# Designing a nanobody against an IPT/TIG domain protein

The nanobody covers a patch of strands and adjoining loops on an IPT/TIG domain-containing protein from a Deltaproteobacteria bacterium. All structures and binding effects described here are inferred by computation, and none is observed in an experiment.

The target sequence, possibly a single domain of the protein: MIRAGVSAMLGIASVTLASCTDDGGPRLHAATPASSVAGGMTVLTGTRLCGESGNCATAGGAVRIGLDDAVQANITMYSDTSAEIRIPTVTPVGPTSIVLTVNEKASNTLAFEILPP

The starting nanobody: QVQLQESGGGLVMTGGSLRLSCAVSGRTVSDFAMAWFRQAPGKEREFVSGMSASGGITYSADSVKDRFTISRDKTKNTVYLQMNSLKPEDTAVYYCAAKPDEGYGNPARPSSIDYWGQGTQVTVSS

Numbering runs sequentially along each chain and follows no antibody scheme. The patch includes target strand residues N74 to S79 and S82 to E84, along with R86 and loop residues C56 and A57. Each mutant is made from, and compared with, the template, meaning the best design so far. All edits are in the nanobody.

## 1. G105Q

Q: What does G105Q do in CDR3?

A: The mutant is much less likely to bind, by the model. The backbone of G105 hydrogen-bonds to target N74, whereas the mutant has no reliable placement on the target. Glycine may allow a close approach or a loop shape that glutamine cannot.

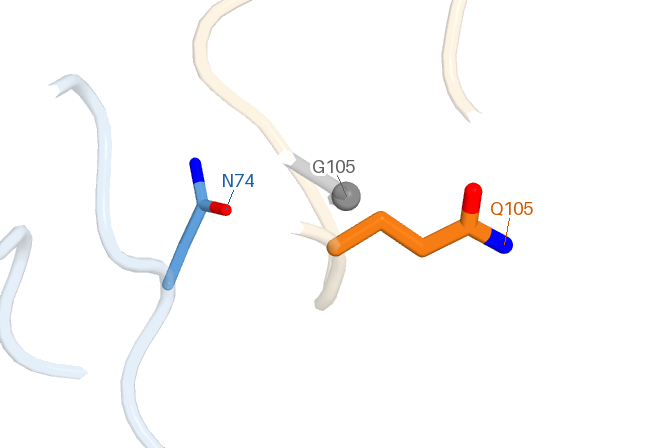
G105Q beside target N74, with the old side chain in gray, the new one in orange and target residues in blue. Each close-up shows one of several predicted models, with close polar atoms joined by dashes; the description keeps to bonds found in a majority of the models.

## 2. A108E

Q: How does A108E, further along CDR3, fare?

A: The model makes binding far less likely. A108 rests against target A57, and with glutamate no dependable complex emerges. A charge is plausibly costly next to this nonpolar side chain.

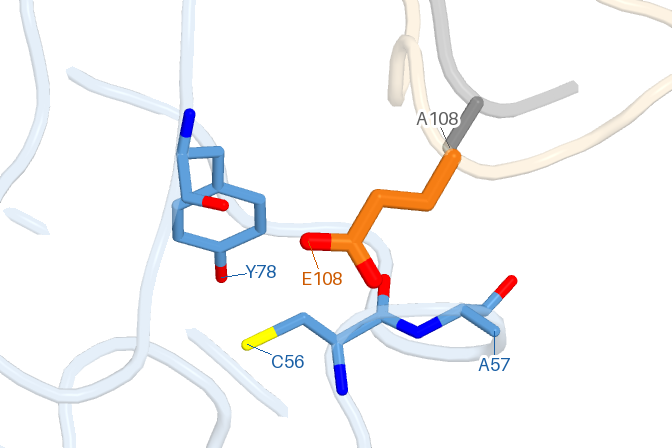
A108E with target C56, A57 and Y78.

## 3. G50S

Q: What follows from G50S in CDR2?

A: Predicted binding becomes much less likely. G50 only grazes target M77, yet the serine mutant cannot be placed with confidence. So light a contact does not explain the result, though space here may be tight.

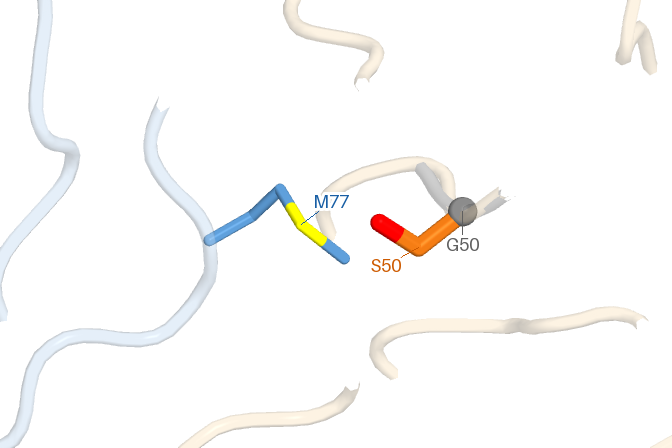
G50S, overlaid on the template's pose, near target M77.

## 4. Y59V and A108L

Q: What happens with Y59V in CDR2 and A108L in CDR3?

A: By the model, this mutant is about as likely to bind as the template, which is kept. Y59 lies against target C56 and A57 and hydrogen-bonds to the C56 backbone. V59 has no hydroxyl for that bond and instead meets target M77, Y78 and S79. L108 keeps alanine's contact with target A57 and adds C56.

Nanobody R109 gains contacts with target A57 and T58, while nanobody F47, I57 and D101 each lose some packing. Gains and losses may cancel, but neither edit is tested alone.

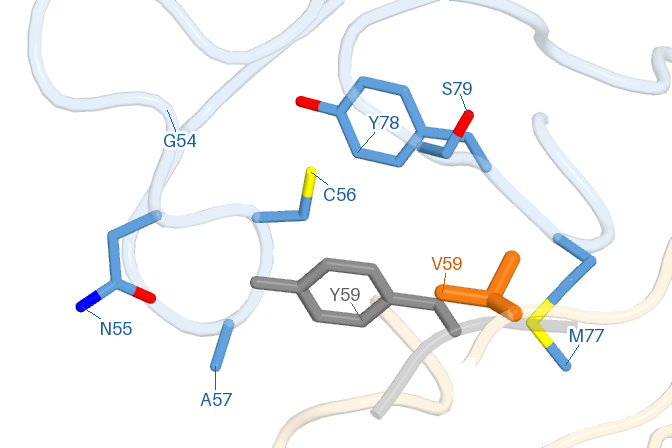
Y59V among target G54 to A57 and M77 to S79.

## 5. A33S

Q: What comes of A33S in CDR1?

A: The mutant is much more likely to bind, by the model, and becomes the template. Alanine only brushes target T76, whereas serine hydrogen-bonds to its backbone. The small hydroxyl probably satisfies an exposed polar group on the strand without crowding it.

Nanobody A53 now meets target T76, Y59 reaches target M77, and Y104 bonds to the backbone of target Q72. The mutant gives up the bond from G105 to target N74, along with packing by D101 and P107.

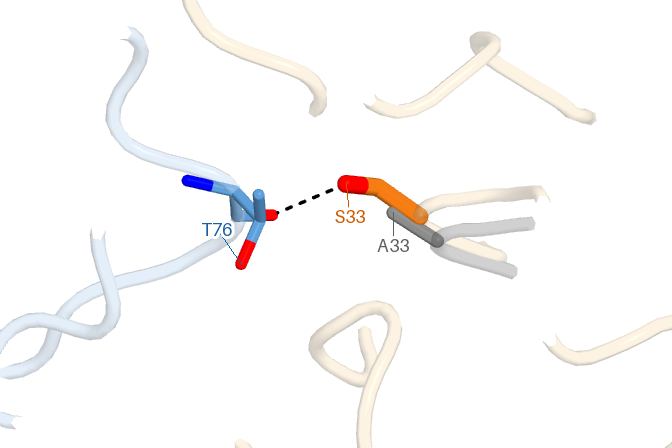
A33S next to target T76.

## 6. G105Q with S33 present

Q: How does G105Q behave on the new template?

A: Binding is again far less likely in the model. Glycine and glutamine alike only skim target N74 and I75, but their neighbours differ. In the mutant, nanobody G103 loses its backbone bond to target N74, and Y104 loses its hold on target N74 and Q72. This suggests that glycine matters by shaping the loop.

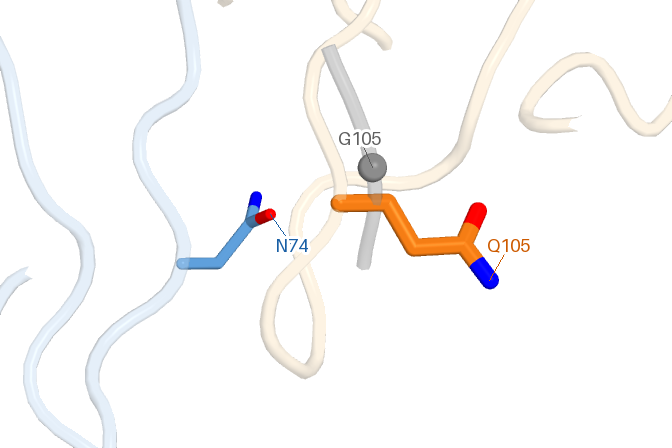
G105Q close to target N74.

## 7. S52R

Q: What is the effect of S52R in CDR2?

A: The chance of binding falls steeply, by the model. S52 nestles against target T76, M77 and E84 and hydrogen-bonds to E84, while the arginine mutant finds no trustworthy pose. Arginine can pair with glutamate in principle, but it is probably too long for a spot that serine already fills.

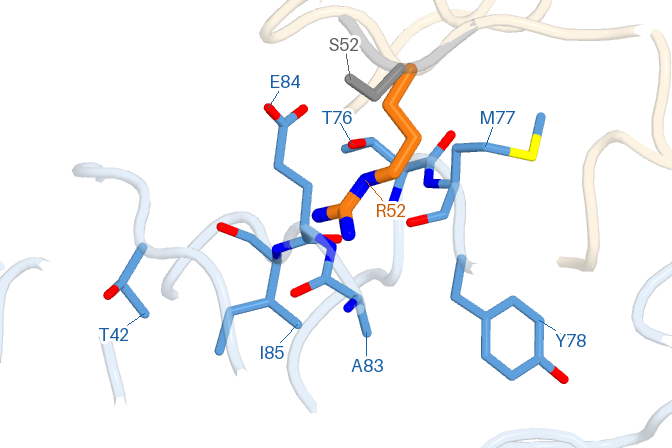
S52R, overlaid on the template's pose, with target T76 to Y78 and A83 to I85.

## 8. S33V

Q: Where does S33V in CDR1 lead?

A: It leaves the nanobody much less likely to bind, by the model. Serine's bond to the backbone of target T76 gives way to faint contact with target T76 and M77. Nanobody S52 also parts from target E84, and A53 from target T76. Like alanine, valine lacks the hydroxyl, and its branched shape may push CDR2 aside.

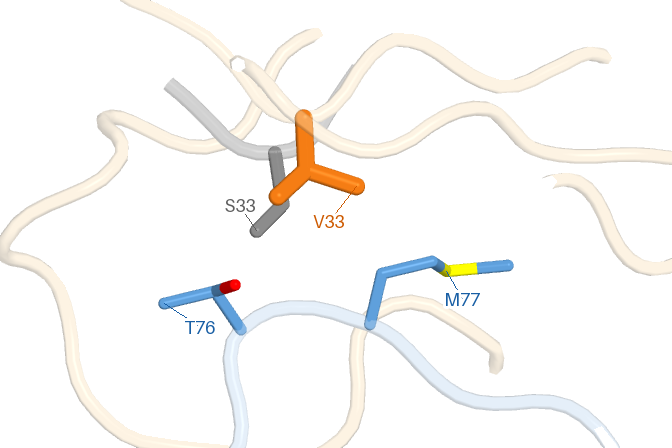
S33V beside target T76 and M77.

## 9. Y59M and K99H

Q: What do Y59M in CDR2 and K99H in CDR3 do together?

A: The model rates the pair far less likely to bind. In the template, Y59 bonds to the backbone of target C56 and touches target C56, A57, M77 and S79, while K99 hydrogen-bonds to target N74. The mutant's placement is uncertain. Methionine has no hydroxyl and histidine lacks lysine's reach, so either edit or both could be responsible.

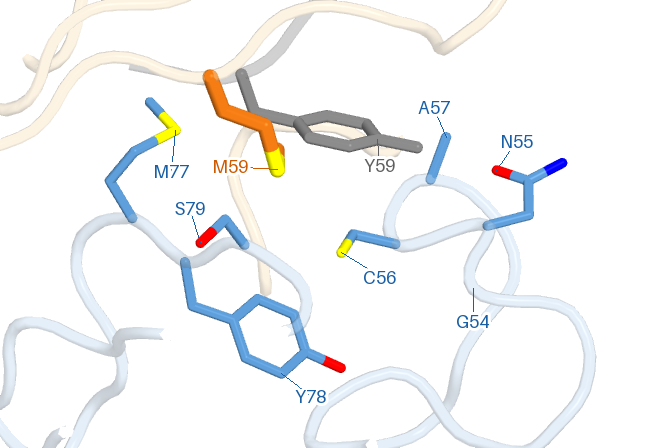
Y59M with target G54 to A57 and M77 to S79.

## 10. D31T and A108F

Q: How does the nanobody respond to D31T in CDR1 with A108F in CDR3?

A: It is more likely to bind, by the model, and both edits enter the template. Neither residue at position 31 makes lasting contact with the target. Where A108 meets only target A57, F108 spans target C56, A57, M77 and Y78, a largely nonpolar surface suited to an aromatic ring.

Nanobody S33 settles against target T76, while F47 and Y59 leave target A57 and N106 loses its bond to the target C56 backbone. The ring offers a plausible explanation, but its share cannot be separated from that of D31T.

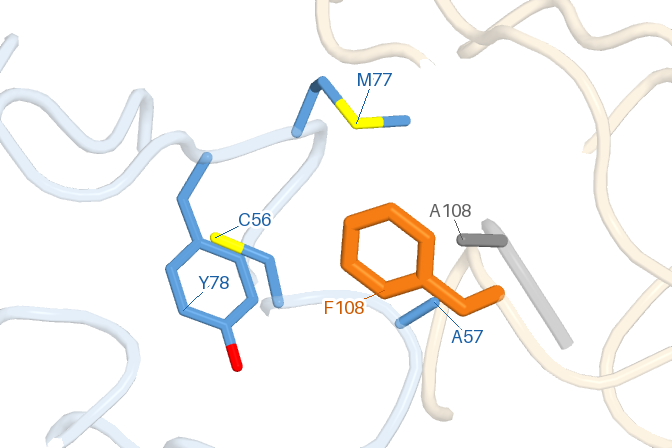
A108F with target C56, A57, M77 and Y78.

## 11. D101V

Q: What results from D101V in CDR3?

A: The modelled likelihood of binding rises, and V101 is carried forward. D101 forms a salt bridge with target R86 and a backbone hydrogen bond to target N74. Valine trades these for packing against target T76 and R86. Nanobody P107 regains target T76, although S52 leaves target M77 and K99 loses its bond to target N74.

Threonine's methyl group and arginine's carbon chain both offer nonpolar surface. Covering that surface may be worth more than a salt bridge that must compete with water.

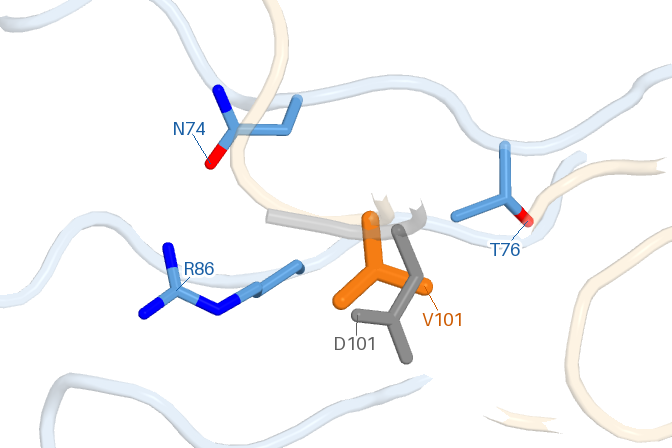
D101V with target N74, T76 and R86.

## 12. S33N and S54Y

Q: What about S33N in CDR1 with S54Y in CDR2?

A: This mutant is far less likely to bind, by the model. S33 bonds to the backbone of target T76, and S54 holds target E84 through both backbone and side chain. With the replacements, no convincing complex forms. Both can hydrogen-bond, but both are bulkier than serine, so crowding at either position is possible.

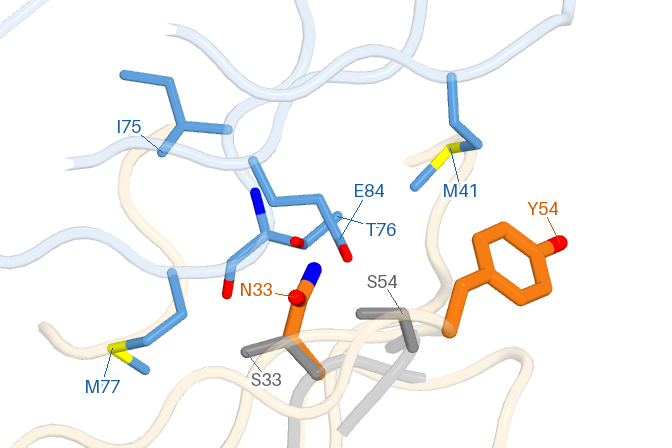
S54Y and S33N, overlaid on the template's pose, with target M41, I75, T76, M77 and E84.

## 13. F108P

Q: What does F108P bring to CDR3?

A: It brings a large drop in the predicted likelihood of binding. F108 covers target C56, A57, M77 and Y78, whereas the proline mutant has no settled pose. Smaller size alone is an unlikely cause, since alanine is tolerated here in earlier designs. Proline's constrained backbone may also distort the loop.

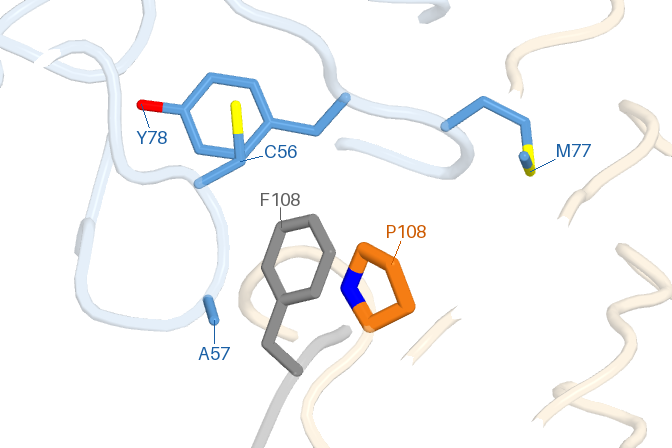
F108P with target C56, A57, M77 and Y78.

## 14. Y59A

Q: How does Y59A in CDR2 compare with the template?

A: The model finds it less likely to bind. Tyrosine bonds to the backbone of target C56 and lies against target C56 and S79, while alanine meets only target M77. Nanobody S52 loses its bond to target E84, though K99 and V101 gain bonds to target N74.

Tyrosine's reach toward the target loop seems useful. It may not be essential, since Y59V with A108L leaves the earlier prediction about level.

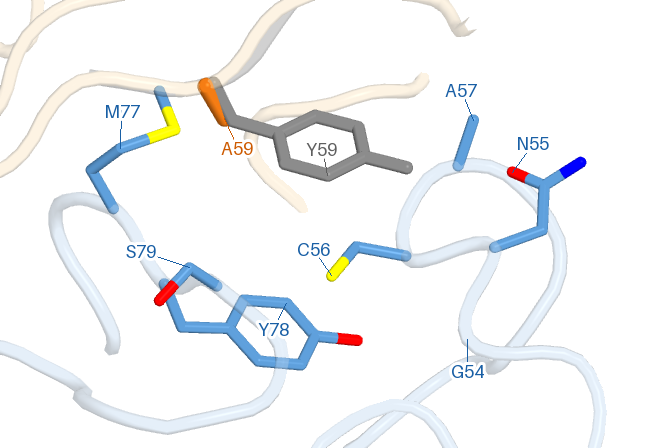
Y59A among target G54 to A57 and M77 to S79.

## 15. P107R

Q: What happens with P107R in CDR3?

A: Binding becomes much less likely, by the model. P107 sits against target T76 and M77, and the arginine mutant cannot be positioned reliably. A long, charged side chain probably suits this snug spot poorly, and the loop may also need proline's stiffness.

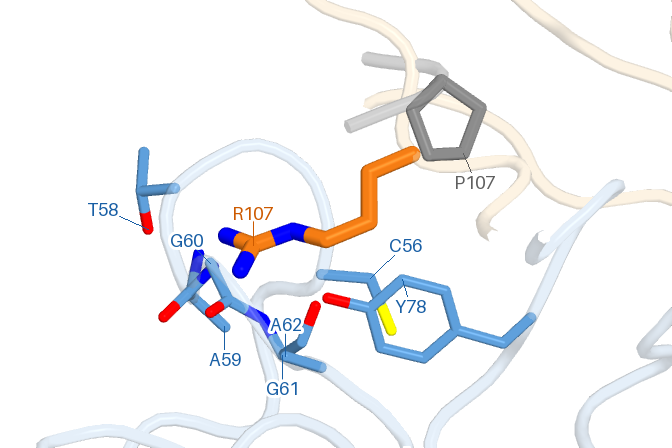
P107R, overlaid on the template's pose, with target C56, T58 to A62 and Y78.

## What this target wants from a binder

The best design is mutant 11, which carries D31T, A33S, D101V and A108F. By the model, it is far more likely to bind than the starting nanobody, and its interface is predicted with confidence.

Its sequence: QVQLQESGGGLVMTGGSLRLSCAVSGRTVSTFSMAWFRQAPGKEREFVSGMSASGGITYSADSVKDRFTISRDKTKNTVYLQMNSLKPEDTAVYYCAAKPVEGYGNPFRPSSIDYWGQGTQVTVSS

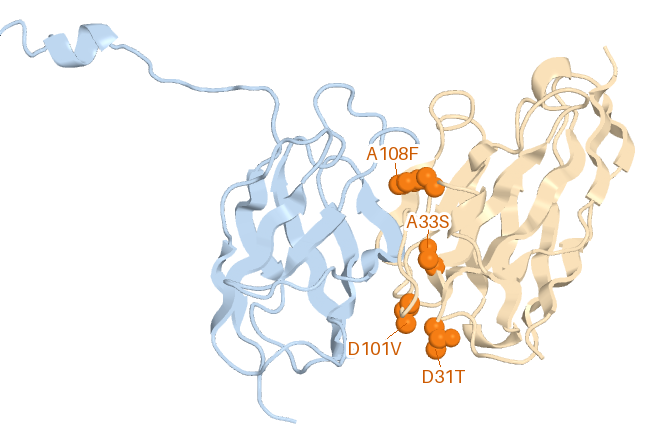
The final complex, with the target in pale blue, the nanobody in pale orange and side chains that differ from the start as orange spheres.

The predictions favor small polar side chains against the target's strands: nanobody S33 for the backbone of target T76, and S52 and S54 for target E84. Nonpolar packing surrounds these bonds. Nanobody V101 meets target T76 and R86, P107 meets target T76 and M77, and I57, never edited, spans target M77, Y78 and S82 to E84.

Toward target C56, the favored design places aromatic side chains at nanobody positions 59 and 108, although F108 arrives with T31 and its benefit is not isolated. In CDR3, the backbones of E102 and G103 and the ring of Y104 engage target N74, while K99 bonds to the backbone of target I75.

The predictions favor keeping glycine at nanobody positions 50 and 105. They weigh against valine at 33, arginine at 52 or 107, alanine at 59, and glutamate or proline at 108, as well as the pairs Y59M with K99H and S33N with S54Y.